User: The target is glutaredoxin: MSSKPKVVVWSKTGCHFCGEIKSYLESQNQPYENIQVDGNDALRDVLETKYGIRYVPVVEIGGDNKYEALLNPDLEELGKVLESYNQAV

The starting design is an 89-residue minibinder: MNEEEVLKKFNNPEKVRKLGKYMIEFLEKQGLSKEAKKVKRKIKKFMAVVDSSPITTNIIAAVMMQLHLRVLEKNGVSPDDFYDFLEQQ

Predicted structure:
Amino acid sequence: MSSKPKVVVWSKTGCHFCGEIKSYLESQNQPYENIQVDGNDALRDVLETKYGIRYVPVVEIGGDNKYEALLNPDLEELGKVLESYNQAV
Amino acid sequence: MNEEEVLKKFNNPEKVRKLGKYMIEFLEKQGLSKEAKKVKRKIKKFMAVVDSSPITTNIIAAVMMQLHLRVLEKNGVSPDDFYDFLEQQ
Repeated sequence: MSSKPKVVVWSKTGCHFCGEIKSYLESQNQPYENIQVDGNDALRDVLETKYGIRYVPVVEIGGDNKYEALLNPDLEELGKVLESYNQAV
Repeated sequence: MNEEEVLKKFNNPEKVRKLGKYMIEFLEKQGLSKEAKKVKRKIKKFMAVVDSSPITTNIIAAVMMQLHLRVLEKNGVSPDDFYDFLEQQ
């Protein structure tokens, strides 16, 4: 399904809201890549370098090296951004 | 060459590792050895995760470019000089 955006979820073990985000994406038939930051200082450094934060969840949406980032979003915000990509189809 | 073209050219883990080497070499040629050491340490951390997935590869390349371009700007070096350097490699 090349028409859907690429989605990356940055998460950690024990993060219930990270799980809710993944469940929501699955309920929408939206493929996503999960990046677990547990004990990985390099991955936290990526977030800090890119967005100035080290916390999760972070959802990146886009593709072709052009992503927008939602930092600790709620499901309403996530849903609206995803819908904006689907309206272009 | 521009940032978008660099990210398209350096699009797998081996190529992203080469991009990092070119960034360090360029900074050293500009007389920015202190900055080169700092960038090298960050890049080394990023290389530990660069081949985790195709999406992580792209994310790492993009954040490396952000880091490099910020260092060039702070030190008064034109990005075009880096792009010219890359074209000669």

Where do they meet?

Advisor: All structures and binding effects here are computed, not measured. The site spans a helical stretch of the target from Asp41 to Lys50, strand residues including Val8, Trp10 and Glu33, and the loop around Asn65. The binder covers it mainly with helices 3 and 4, while helix 1 reaches the loop.

User: Are K45H and S53K together likely to make the binder stickier?

Advisor: No, it is predicted to be less sticky, so the start remains the current lead. Binder Lys45 forms salt bridges with target Asp41 and Asp45, and binder Ser53 hydrogen-bonds to target Glu33. Mostly neutral histidine may pair poorly with the acids, but the variant has no reliable modelled pose, and neither swap can be singled out.

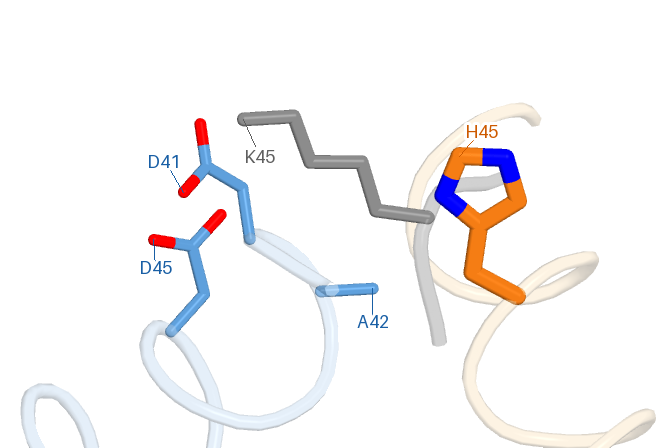
K45H, with the old side chain gray, the new one orange, and target Asp41, Ala42 and Asp45 blue. Throughout, dashed lines are the polar contacts of just the one model drawn; the text goes by what most predictions agree on, which may be fewer bonds.

User: After S53A alone, how well does it bind?

Advisor: Less well, the predictions say. Binder Ser53 sits in the loop between helices 3 and 4, and alanine lacks the hydroxyl for bonding to target Glu33. That loss is a plausible cause, though the variant's placement is uncertain.

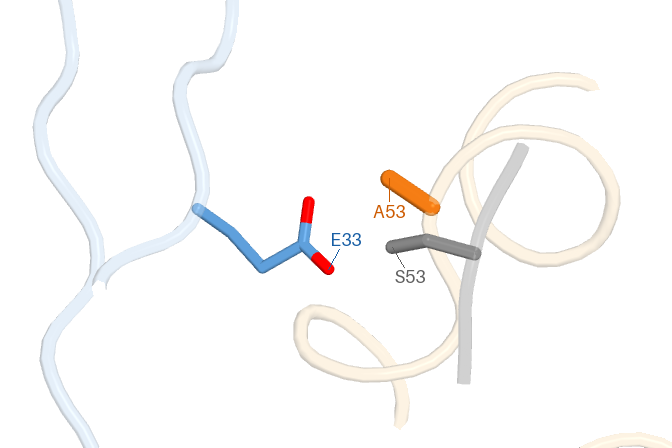
S53A beside target Glu33.

User: Claim: the S53R variant and the current lead bind about equally. True or false?

Advisor: False; the variant is predicted to bind worse. Arginine could in principle pair with target Glu33, yet no dependable pose emerges. Taken with alanine, this suggests that the binder loop prefers something both small and polar.

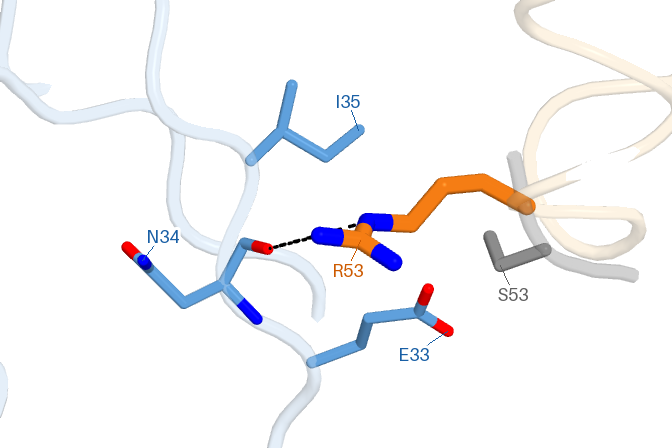
S53R with target Glu33, Asn34 and Ile35.

User: Is N58G with R70Q likely to make it stickier?

Advisor: No, predicted binding is about unchanged, and the current lead stays. In binder helix 4, Asn58 has no consistent target contact to lose, while Arg70 hydrogen-bonds to the backbone of target Thr49. The variant cannot be placed with confidence, so the contacts don't explain the tie.

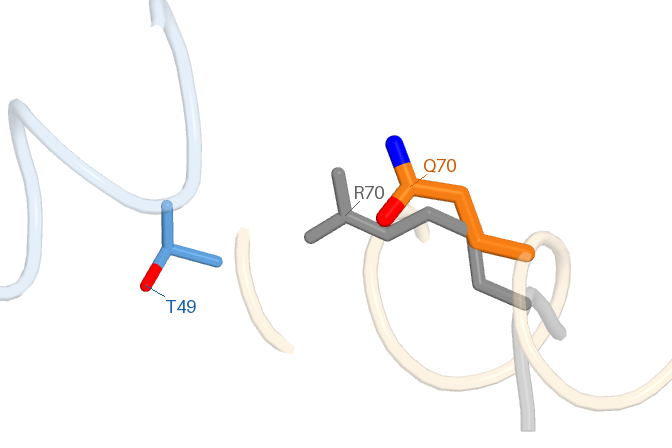
R70Q near target Thr49.

User: How well does it bind after L7S and R70V?

Advisor: It is expected to bind less well. Leu7, in binder helix 1, rests against target Asn65, and serine offers less surface. Valine cannot reproduce the arginine's bond to target Thr49. Either loss could matter, and the new contacts are unresolved.

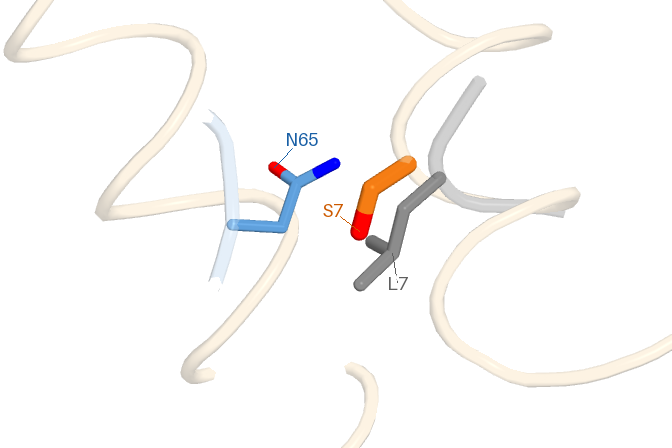
L7S beside target Asn65.

User: True or false: the Q66F variant binds about as well as the current lead?

Advisor: False; its computed binding is worse. Gln66, in binder helix 4, only grazes target Thr49 and Lys50. A bulky ring without hydrogen-bonding groups may suit this polar edge poorly, although there is no trustworthy pose to check.

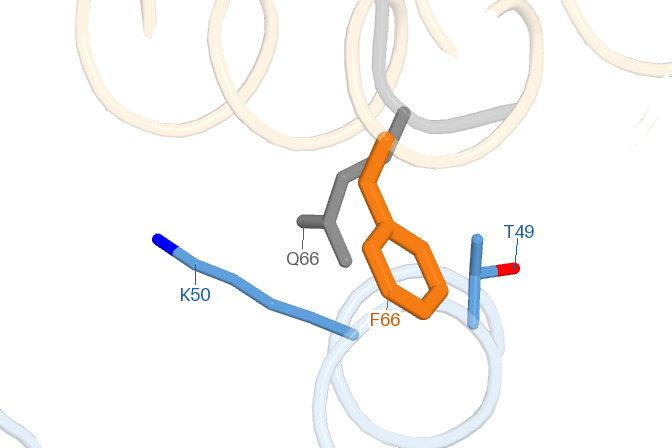
Q66F with target Thr49 and Lys50.

User: Are K42Q and I60M likely to tighten binding?

Advisor: No, they are predicted to loosen it. Binder Lys42, in helix 3, brushes target Thr49, and binder Ile60, in helix 4, brushes target Val46. Such faint contacts don't account for the drop, and where the variant sits is unclear.

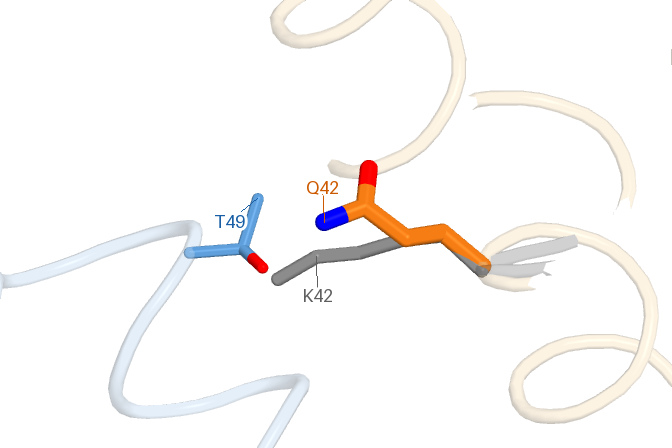
K42Q near target Thr49, with the variant laid onto the earlier design's pose.

User: After A62Q, how well does it bind?

Advisor: Far better in the predictions, and this variant becomes the current lead. Ala62, in binder helix 4, makes no lasting target contact, whereas glutamine reaches target Asn65 and Tyr67. Binder Gln66 also gains a hydrogen bond to the backbone of target Lys50. The longer, polar side chain seems to fill space that alanine leaves empty.

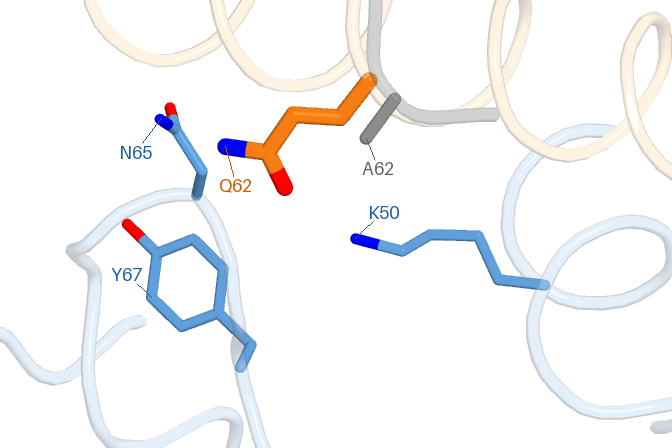
A62Q with target Lys50, Asn65 and Tyr67.

User: Claim: adding L7M and K45A leaves binding about equal. True or false?

Advisor: False; modelled binding is worse. Binder Met7 loses leucine's contact with target Asn65. Binder Ala45, in helix 3, merely skims target Ala42, giving up the salt bridges to Asp41 and Asp45. Hydrogen bonds from binder Lys42 to target Thr49 and binder Gln66 to target Lys50 also disappear. Lost charge pairing plausibly contributes, but the swaps aren't separated.

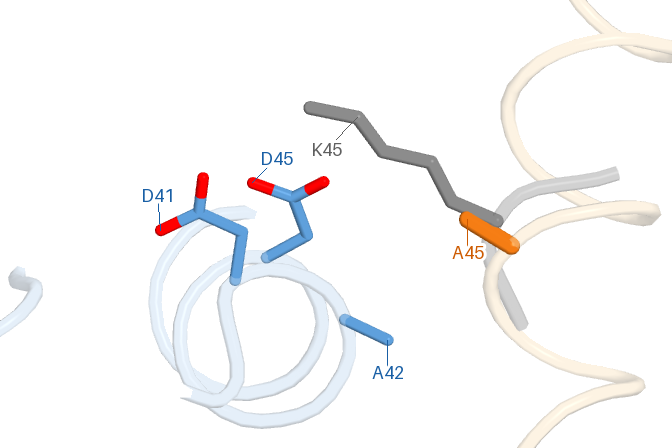
K45A facing target Asp41, Ala42 and Asp45.

User: Is V63T likely to make the binder stickier?

Advisor: Yes, it is predicted to be stickier, and V63T joins A62Q in the current lead. In binder helix 4, threonine lies against target Val46, Thr49 and Lys50 just as valine does, while binder Gln66 loses its backbone hydrogen bond. A similar shape bearing a hydroxyl may suit this partly polar patch, but the contacts alone don't explain the gain.

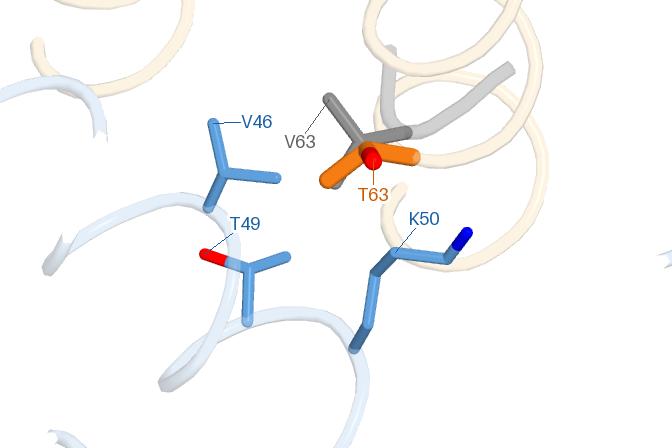
V63T against target Val46, Thr49 and Lys50.

User: How well does it bind after E4T?

Advisor: About as well as before, by prediction, so the swap isn't kept. At position 4 of binder helix 1, glutamate and threonine both have only glancing contact with target Asn65. Removing the negative charge appears to matter little.

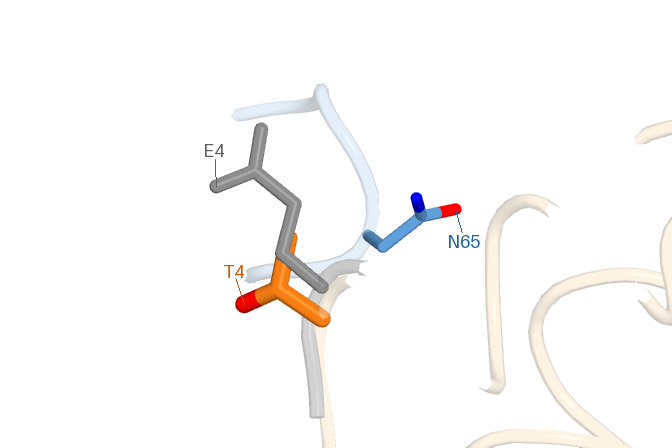
E4T near target Asn65.

User: Claim: the variant with F46I and Q66Y matches the current lead. True or false?

Advisor: False; it is expected to bind worse. In binder helix 3, Ile46 keeps phenylalanine's contacts with target Asp45 and Val46 but misses Thr49, and binder Lys45 loses its salt bridges. Binder Tyr66 leans on target Lys50, as glutamine does.

New contacts evidently don't compensate: binder Asn58 meets target Asp64, and binder Gln62 bonds to the backbones of target Asp64 and Tyr67. Removing the phenylalanine ring may unsettle the neighboring charge pairs, though the tyrosine could also be responsible.

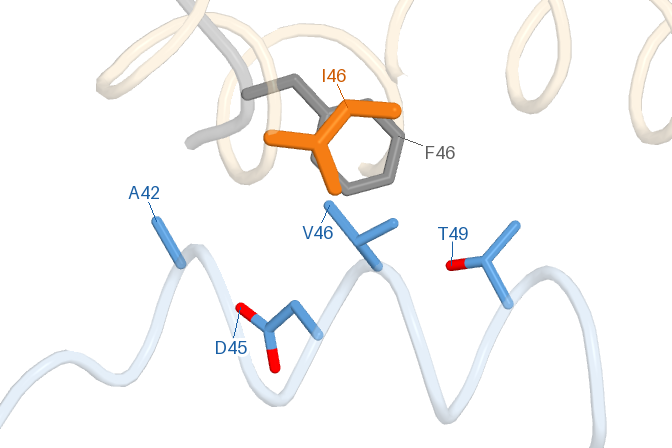
F46I with target Ala42, Asp45, Val46 and Thr49.

User: Is V49I likely to strengthen binding?

Advisor: No, computed binding is about unchanged, and valine stays. Either side chain in binder helix 3 sits against target Ala42 and Leu43, so the extra carbon seems tolerated. Binder Asn58 gains contact with target Asp64, and binder Gln62 bonds to that residue's backbone, without evident benefit.

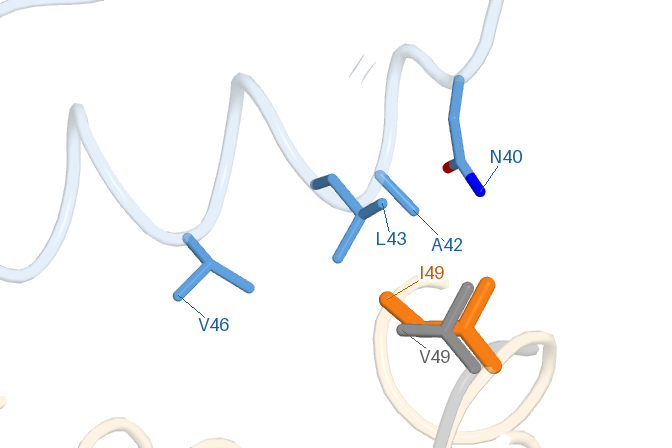
V49I among target Asn40, Ala42, Leu43 and Val46.

User: After Q62Y, how well does it bind?

Advisor: Far less well, according to the predictions. Binder Gln62 touches both Asn65 and Tyr67 on the target, while tyrosine keeps only Asn65. Its rigid ring probably cannot settle where the flexible glutamine fits.

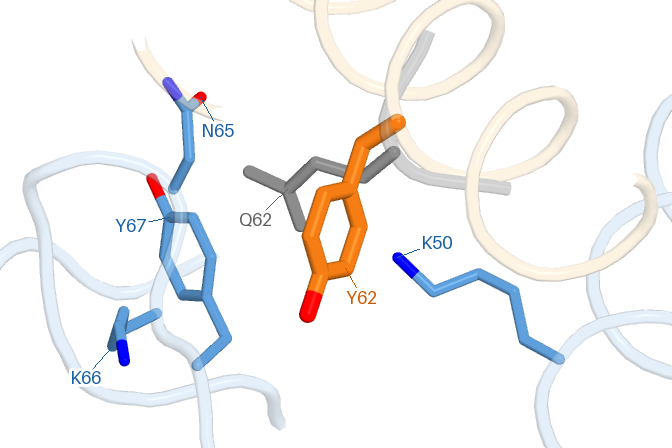
Q62Y with target Lys50, Asn65, Lys66 and Tyr67.

User: True or false: the Q62V variant and the current lead bind about equally?

Advisor: False; the variant is predicted to bind worse. Valine also keeps target Asn65 and loses Tyr67, and binder Gln66 comes away from target Lys50. Alanine, tyrosine and valine all miss target Tyr67, suggesting that this position needs slender reach, perhaps with a polar tip.

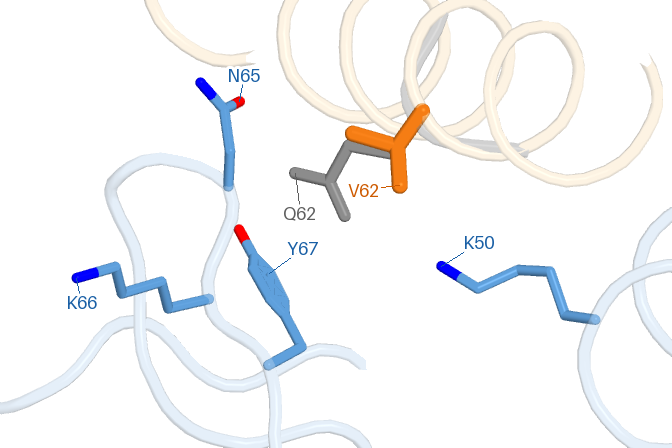
Q62V with target Lys50, Asn65, Lys66 and Tyr67.

User: Is L7Y likely to make it stickier?

Advisor: No, it is modelled as less sticky. Tyrosine retains leucine's contact with target Asn65, but binder Lys45 no longer nestles against target Asp45. The larger ring may shift how the binder sits, though the local contact doesn't show why.

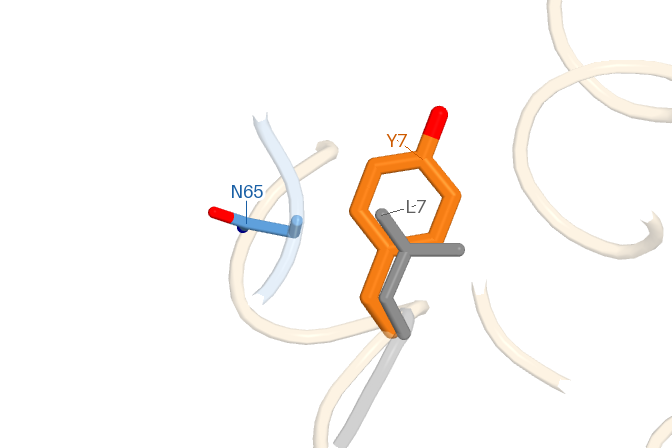
L7Y beside target Asn65.

User: How well does it bind with I59N and R70S?

Advisor: It is predicted to bind far less well. Both swaps are in binder helix 4, where Ile59 covers target Val8 and Trp10, and Arg70 bonds to the backbones of target Thr49 and Lys50. Asparagine is a poor match for a hydrophobic patch, and serine is probably too short for those bonds. No convincing pose remains, and each swap's share is unknown.

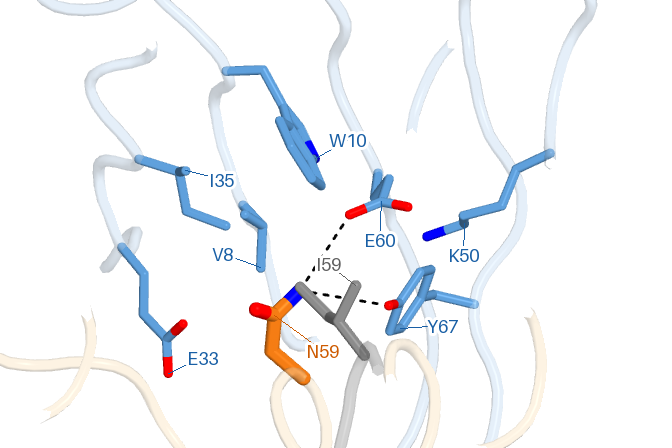
I59N with target Val8, Trp10, Glu33, Ile35, Lys50, Glu60 and Tyr67.

User: Claim: the variant with E4R and A48Q binds about as well as the current lead. True or false?

Advisor: False; it is predicted to bind better, and both swaps are kept. Binder Arg4 settles against target Asn65, which glutamate only grazes. Gln48, in binder helix 3, lightly touches target Ala42, where alanine has no steady contact. Binder Gln62 gains a hydrogen bond to the backbone of target Asp64, and binder Gln66 trades packing against target Lys50 for a bond to its backbone. Since E4T changes little, arginine's reach may count for more than removing the acid, but neither swap can take the credit alone.

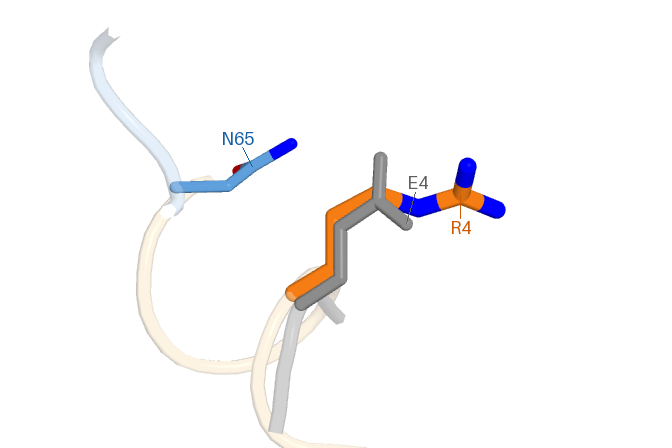
E4R beside target Asn65.

User: Which design is best overall?

Advisor: The one carrying E4R, A48Q, A62Q and V63T, which has a confidently modelled interface and is predicted to bind far better than the start: MNEREVLKKFNNPEKVRKLGKYMIEFLEKQGLSKEAKKVKRKIKKFMQVVDSSPITTNIIAQTMMQLHLRVLEKNGVSPDDFYDFLEQQ

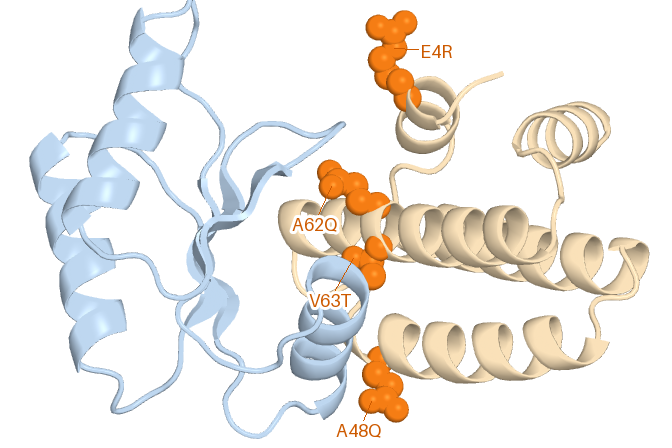
The whole final complex, with the target pale blue, the binder pale orange, and side chains that differ from the start as orange spheres.

User: What does this target want from a binder?

Advisor: In binder helix 4, the predictions favor glutamine at 62 and threonine at 63, each supported by a single swap. In the final model, Gln62 lies against target Tyr67 and hydrogen-bonds to target Lys50 and the Asp64 backbone. Around them, the favored binder keeps hydrophobic Ile59 over target Val8 and Trp10, with Gln66 and Arg70 bonding to the target's backbone, although one variant lacking Arg70 ties with the start.

In binder helix 3, they favor positive Lys45 facing target Asp41 and Asp45, and aromatic Phe46 beside it, though that evidence, like that for Ile59, comes from paired swaps. Valine or isoleucine serves at 49. Elsewhere on the binder, they favor Leu7 by target Asn65, Arg4 together with Gln48, and small, polar Ser53, whose bond to target Glu33 appears in the starting model but not the final one.

The predictions argue against alanine, valine and especially tyrosine at binder position 62, alanine or arginine at 53, tyrosine at 7 and aromatic rings at 66. They also disfavor combinations that strip the charge from 45 or make 59 polar.